Student: Which surface are we asking this 64-residue minibinder to cover? The target is a flavodoxin-like domain-containing protein from Akkermansia.

Target: MEITIIYGTETGNSESLAQDARAKLTKLGHQAKVVDMEGMTVEQLKNAGTLLVITSTWGDGEPPTNAEALHQELKDSSEDLSEVSYAVFALGDEFYENFCQAGKDFDSFLECLKAQRLLPVVLSNGDHDDTFPEWVDAIAEKLS

Starting binder: SIREEKRKIAEILKEELLKFLKKNKHLGKENPLIQKTKNIYYKKMSKLMDEADLYKIIKIANQF

The predicted pose of the binder on its target:
């Protein structure tokens, strides 16, 4: 019902996908919003309802610039997110040594804070144009 | 920023790769020189840019 979509991006790829997901989920009757990870805090995540995380990874396994603060805060946090349901979609390519590391980190951190995983993390491999629409459909099915 | 400077270098490498692929299109996609050159450039660029941006370059390069 209430869906918060957060994105980690360097050049806009994850943001574009987040807006596509919002448009589709809104047409299905959900209250979906897209939020830049910049300035997002773990305290704010406690009220996310359903949290969708869409992120890429920089070359050395680091989160995108706009996701650095939240990534660090989640890693260090002891907050209880047990009322939050989540799913993670990572934009990646297996050519990278640190394939989808930021997405893997977010999935692991949210699990450690007791958030309820809706779907296994999706580690796209040079195919997010094909796999992302399927992920959004799977989310919509889980919420129906 | 350091990431901005790295991205500028990656853009130069992209342009070099695409110029090479265009010049050598007649060799075919499966030619060992084509494949080896792609991998060398992808490895260099992967240290300089986000995974989602390299994906776009690989997609373009695979059209040659």
């Amino acid at each position: 019902m209430e869906i918060t979509i957060i994105y980690g991006t360097e050049t806009g790829n994850s943001e574009s996908l987040a807006q596509d997901a919002r448009a589709k989920l809104t047409k299905l009757g959900h209250q979906a919003k897209v939020v830049d990870m910049e300035g997002m805090t773990v305290e704010q995540l406690k009220n996310a309802g359903t949290l969708l995380v869409i992120t890429s990874t920089w070359g050395d396994g680091e989160p995108p610039t706009n996701a650095e603060a939240l990534h660090q805060e989640l890693k260090d946090s002891s907050e209880d997110l047990s009322e939050v349901s989540y799913a993670v979609f990572a934009l990646g390519d297996e050519f990278y040594e640190n394939f989808c590391q930021a997405g893997k980190d977010f999935d692991s951190f949210l699990e450690c804070l007791k958030a309820q995983r809706l779907l296994p993390v999706v580690l796209s491999n040079g195919d997010h144009d094909d796999t992302f629409p399927e992920w959004v459909d799977a989310i919509a099915e889980k919420l129906s | 920023s350091i990431r901005e400077e790295k991205r500028k270098i990656a853009e130069i490498l992209k342009e070099e790769l695409l110029k090479f692929l265009k010049k050598n299109k007649h060799l075919g996609k499966e030619n060992p020189l084509i494949q080896k050159t792609k991998n060398i450039y992808y490895k260099k660029m992967s240290k300089l840019m986000d995974e989602a941006d390299l994906y776009k370059i690989i997609k373009i390069a695979n059209q040659f």

Tutor: The surface is mostly loops, bordered by parts of helices and a strand, with a mix of polar, acidic and aromatic side chains. All structures and binding effects here are computed, and none is measured. We compare each step with the reference, the best design so far. Initially that is the starting binder, which has no reliable predicted placement on the target.

Student: What happens with R3E, K43P, S46D and D50H?

Tutor: This set scores below the reference. Neither design docks convincingly, so contacts cannot say why. In general, proline strains a helix, and Pro43 falls in the binder's second.

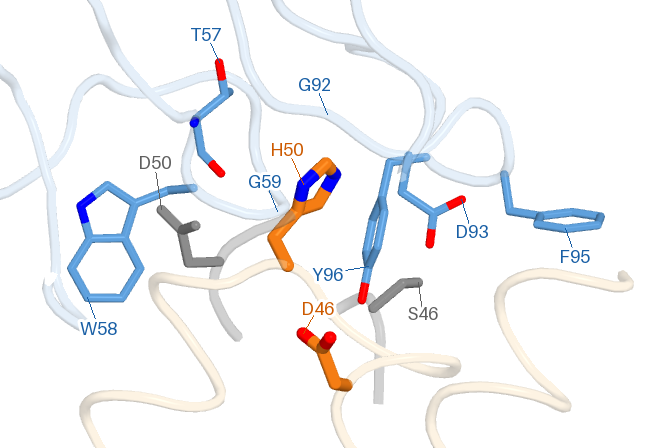
D50H and S46D are shown with target Trp58, Phe95 and Tyr96, with old side chains gray, new ones orange and target residues blue. In every panel, a dashed line is a polar contact in that particular model; a bond that most other predictions lack is treated as absent in the text.

Student: How about R7H, S46T, E51R and Y55W?

Tutor: They are expected to hurt. The changes touch all three binder helices and reverse the charge at position 51, but the placement stays too uncertain to blame any one.

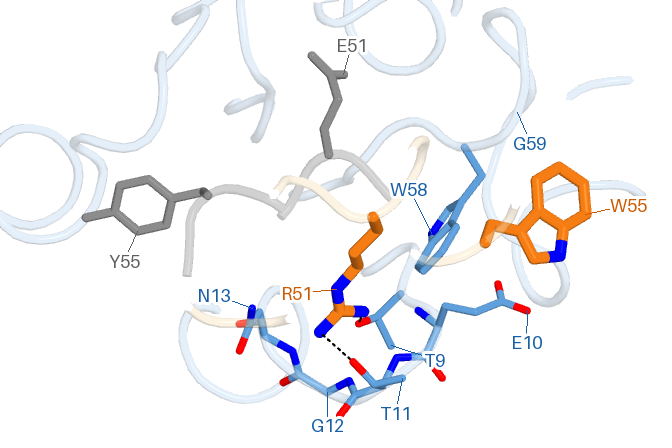
E51R and Y55W appear with target Glu10, Thr11, Asn13 and Trp58.

Student: And R3W, N39Y, A52H and D53Y?

Tutor: That variant is predicted to bind more weakly. Each change adds an aromatic ring, which can bury surface against a matching partner, yet no dependable interface emerges.

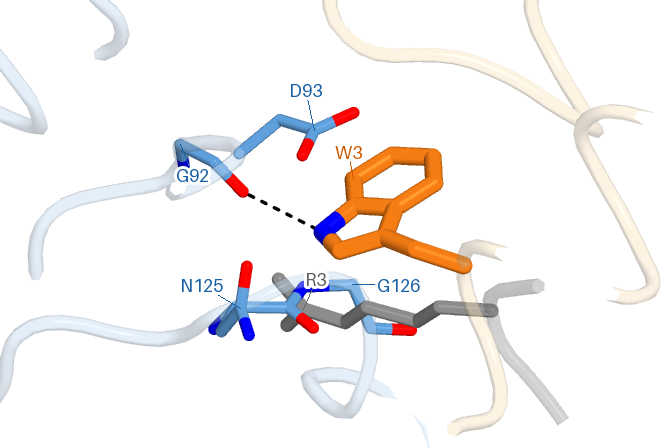
R3W is drawn with target Gly92, Asp93 and Gly126, the old binder overlaid on the new pose.

Student: What do L54S and Y55F do?

Tutor: They score about level with the reference. In the binder's third helix, position 54 gains a hydroxyl and position 55 loses one. With docking still unresolved, the tie says little about either site.

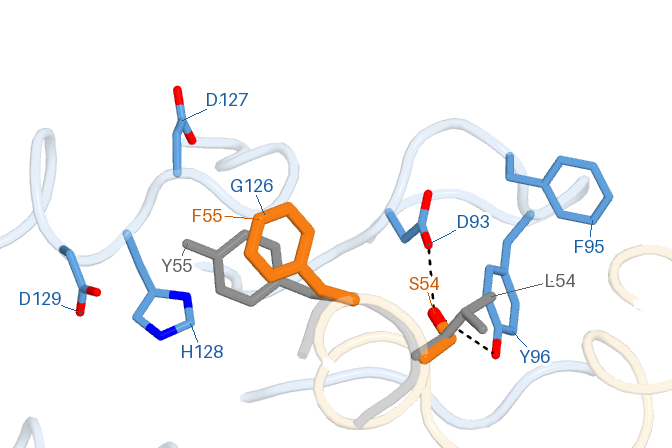
Y55F and L54S are shown with target Asp93, Phe95 and Tyr96.

Student: Suppose we make R3K and L48E.

Tutor: The pair is predicted to destabilize the complex. Lysine keeps the positive charge in the binder's first helix, while glutamate replaces a hydrophobic side chain in the second. No trustworthy contacts separate their effects.

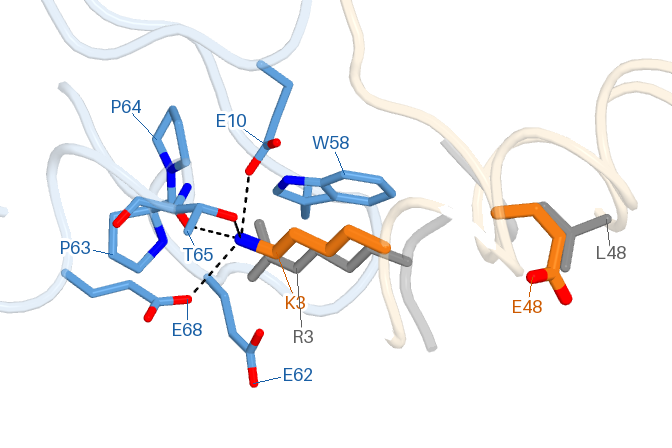
R3K and L48E appear with target Glu10, Trp58, Glu62 and Glu68.

Student: What about M49F with E51D?

Tutor: It scores below the reference. A rigid ring enters the loop before the binder's third helix, and the acid at 51 shortens. The binder still has no clear seat, so the cause is open.

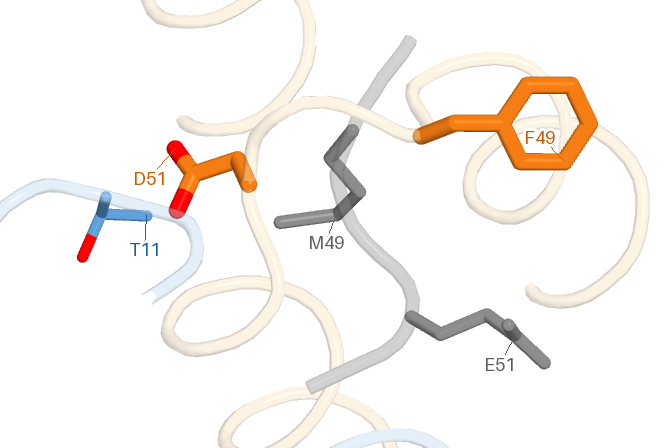
E51D and M49F are drawn with target Thr11, the old binder overlaid on the new pose.

Student: And M49D, E51D, A52R and L54I?

Tutor: Weaker binding is predicted. Aspartate and branched isoleucine generally suit helices less well than the glutamate and leucine they replace at 51 and 54, though no reliable structure supports that explanation.

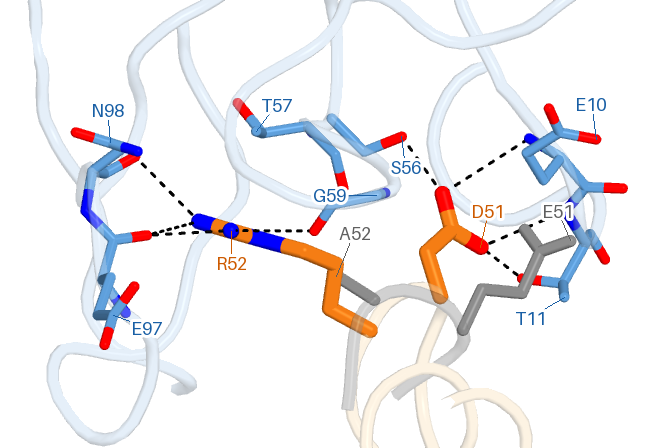
E51D and A52R are shown with target Glu10, Thr11 and Thr57, the old binder overlaid on the new pose.

Student: How do R3L, K43E, E51R and L54M fare?

Tutor: They are expected to hurt. The binder loses one charge and reverses two others without finding a definite position on the target.

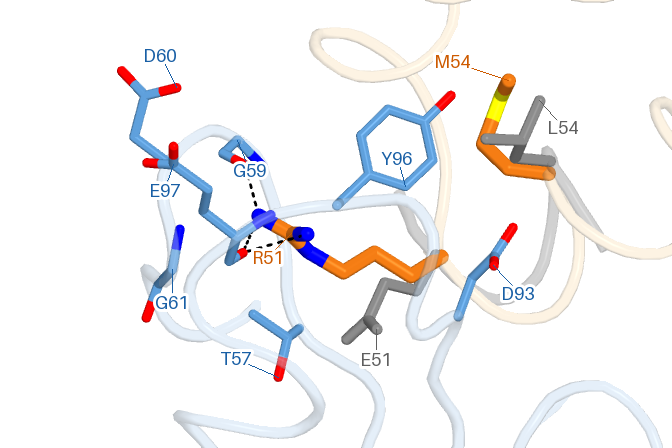
E51R and L54M appear with target Thr57, Asp93 and Tyr96.

Student: What of R3M, S46L, L48V and K59N?

Tutor: This combination scores below the reference. It removes positive charges from the binder's first and third helices and makes position 46 hydrophobic. The docking remains too doubtful to interpret.

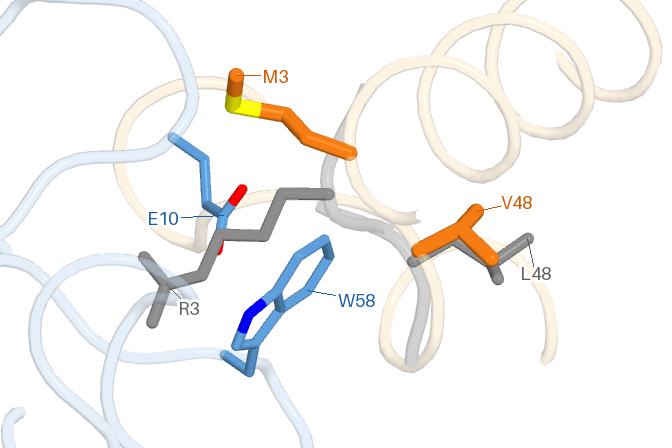
R3M and L48V are drawn with target Glu10 and Trp58, the old binder overlaid on the new pose.

Student: What happens with R3K and D53E?

Tutor: The variant is predicted to bind more weakly. Both charges survive, while reach and hydrogen-bonding geometry shift. No credible contacts show which matters.

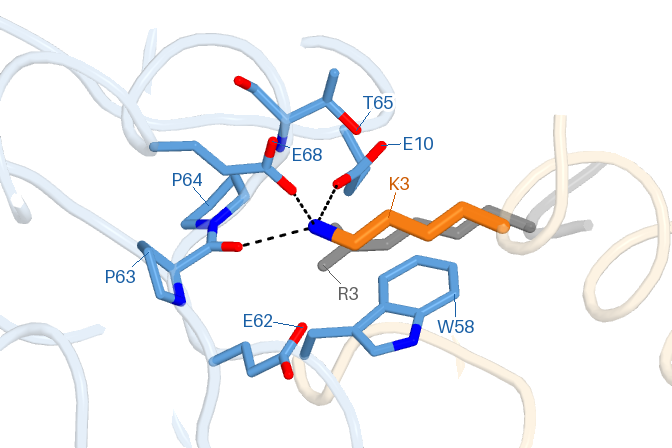
R3K is shown with target Glu10, Glu62 and Glu68.

Student: And A52D with F64Y?

Tutor: They are expected to hurt. A small side chain in the binder's third helix becomes an acid, and the terminal ring gains a hydroxyl. Again, there is no settled interface to explain it.

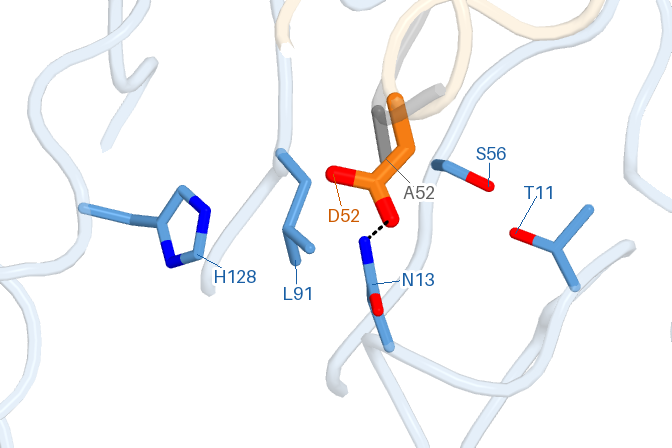
A52D appears with target Asn13, Ser56 and Leu91.

Student: How about E51R and A52G?

Tutor: These are predicted to destabilize the complex. Glycine may loosen the binder's third helix beside the reversed charge, but that is only an inference from general chemistry.

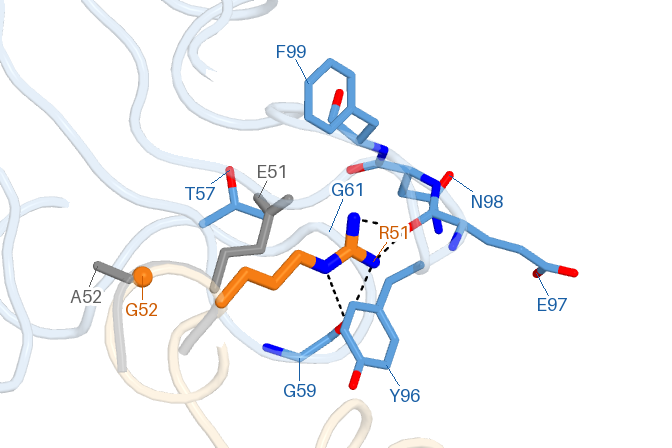
E51R and A52G are drawn with target Thr57, Tyr96 and Phe99.

Student: What do L48P, D50E, L54F and Y55T do?

Tutor: They score far above the reference, and this design takes its place. A well-defined pose now appears. Binder Glu50, in the loop, hydrogen-bonds to target Thr11, Asn13 and Ser56 and to the backbone of Glu10 and Thr11. Backbone amides and hydroxyls suit a carboxylate, and glutamate may reach them better than the shorter aspartate.

In the binder's third helix, Phe54 rests against target Phe95 and Tyr96, ring against rings. Binder Thr55 hydrogen-bonds to target Asp93 and lies against Gly126, while binder Pro48 only grazes target Trp58. The changes arrive together, so none earns the credit alone.

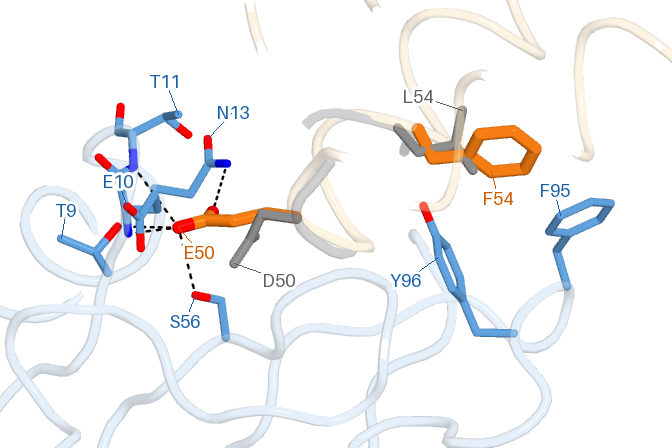
D50E and L54F are shown with target Thr11, Asn13, Ser56, Phe95 and Tyr96.

Student: From there, what about R3H, K43M, K47R and F54V?

Tutor: They are predicted to bind much more weakly, so the reference stays. The defined pose is lost. In the reference, binder Arg3 forms salt bridges with target Glu10, Glu62 and Glu68, leans on Trp58 and hydrogen-bonds to the Pro63 backbone. Histidine is shorter and mostly neutral, and valine at 54 offers the target's rings less surface. Binder Lys43 and Lys47 only brush the target, so positions 3 and 54 are the likelier causes, though neither is isolated.

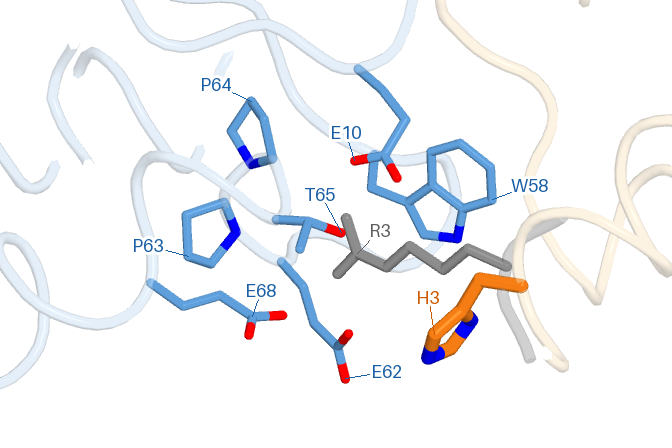
R3H appears with target Glu10, Trp58, Glu62 and Glu68, the variant overlaid on the earlier design's pose.

Student: And K6Q with P48L?

Tutor: The pair is expected to help greatly and becomes the reference. In the binder's first helix, Lys6 has no lasting target contact, whereas Gln6 both hydrogen-bonds to and packs against target Trp58. A neutral amide can do both without burying a charge. Binder Arg3 also gains packing against target Glu10, and binder Glu50 against Trp58.

Leu48, like proline, hardly meets target Trp58, but it may steady the binder's second helix, so either change could contribute. Restoring leucine also shows that this design holds its pose without Pro48.

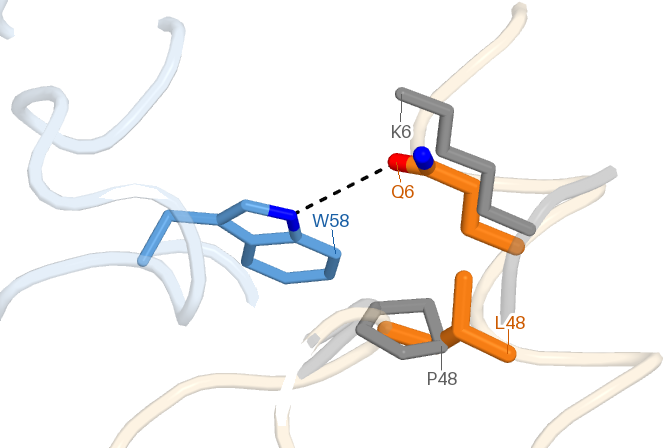
K6Q and P48L are drawn with target Trp58.

Student: What happens with Q6Y, E50Q, E51D and F54T?

Tutor: They are predicted to destabilize the complex severely, and the reference stands. The placement becomes uncertain again. Tyrosine replaces the amide that meets target Trp58, and threonine removes the ring beside target Phe95 and Tyr96. Glutamine at 50 removes the charge from a hydrogen-bond network that includes target Thr9, Thr11, Asn13 and Ser56.

In the reference, binder Glu51 nestles among target Thr57, Gly92, Asp93, Tyr96 and Phe99 and hydrogen-bonds to the backbone of Asp93 and Cys100. Aspartate may fall short of those partners. Any of these losses could matter.

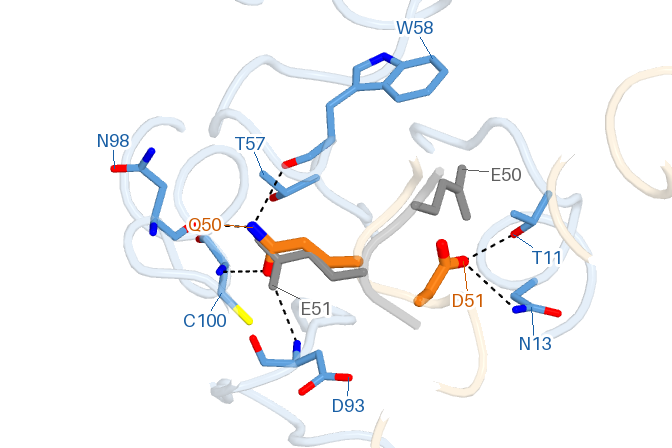
E50Q and E51D are shown with target Thr11, Asn13, Thr57, Asp93 and Cys100.

Student: Which design comes out best overall?

Tutor: The one carrying K6Q, D50E, L54F and Y55T, with position 48 back to leucine. It scores far above the start and has a confidently predicted interface.

Final binder: SIREEQRKIAEILKEELLKFLKKNKHLGKENPLIQKTKNIYYKKMSKLMEEADFTKIIKIANQF

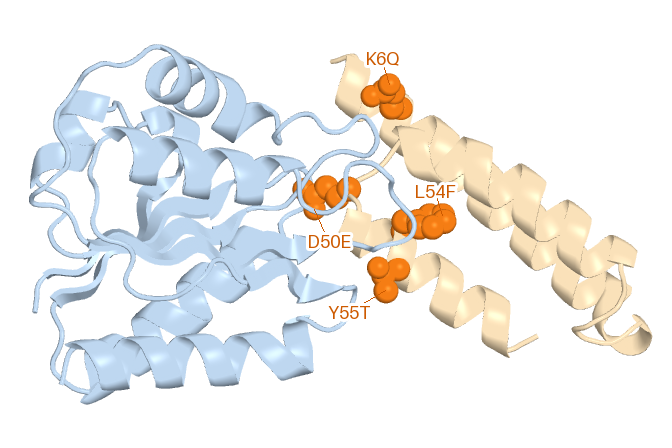
The whole final complex has the target pale blue, the binder pale orange and the side chains that differ from the start as orange spheres.

Student: So what does this target want from a binder?

Tutor: The predictions favor glutamates at binder positions 50 and 51, reaching into the target's loops for hydrogen bonds. They favor an aromatic ring at 54 against target Phe95 and Tyr96, which binder Ser46 also meets, and a small hydroxyl side chain at 55 for target Asp93. In the first helix, they favor arginine at 3 for target Glu10 and Glu68, and glutamine at 6, which joins binder Arg3 and Arg7 around target Trp58. Binder Asp53 and Lys56 add hydrogen bonds to target Asn13.

They argue against replacing Arg3, neutralizing Glu50, shortening or reversing the charge of Glu51, and shrinking Phe54. Each warning rests on grouped changes, so the combination is better supported than any single position.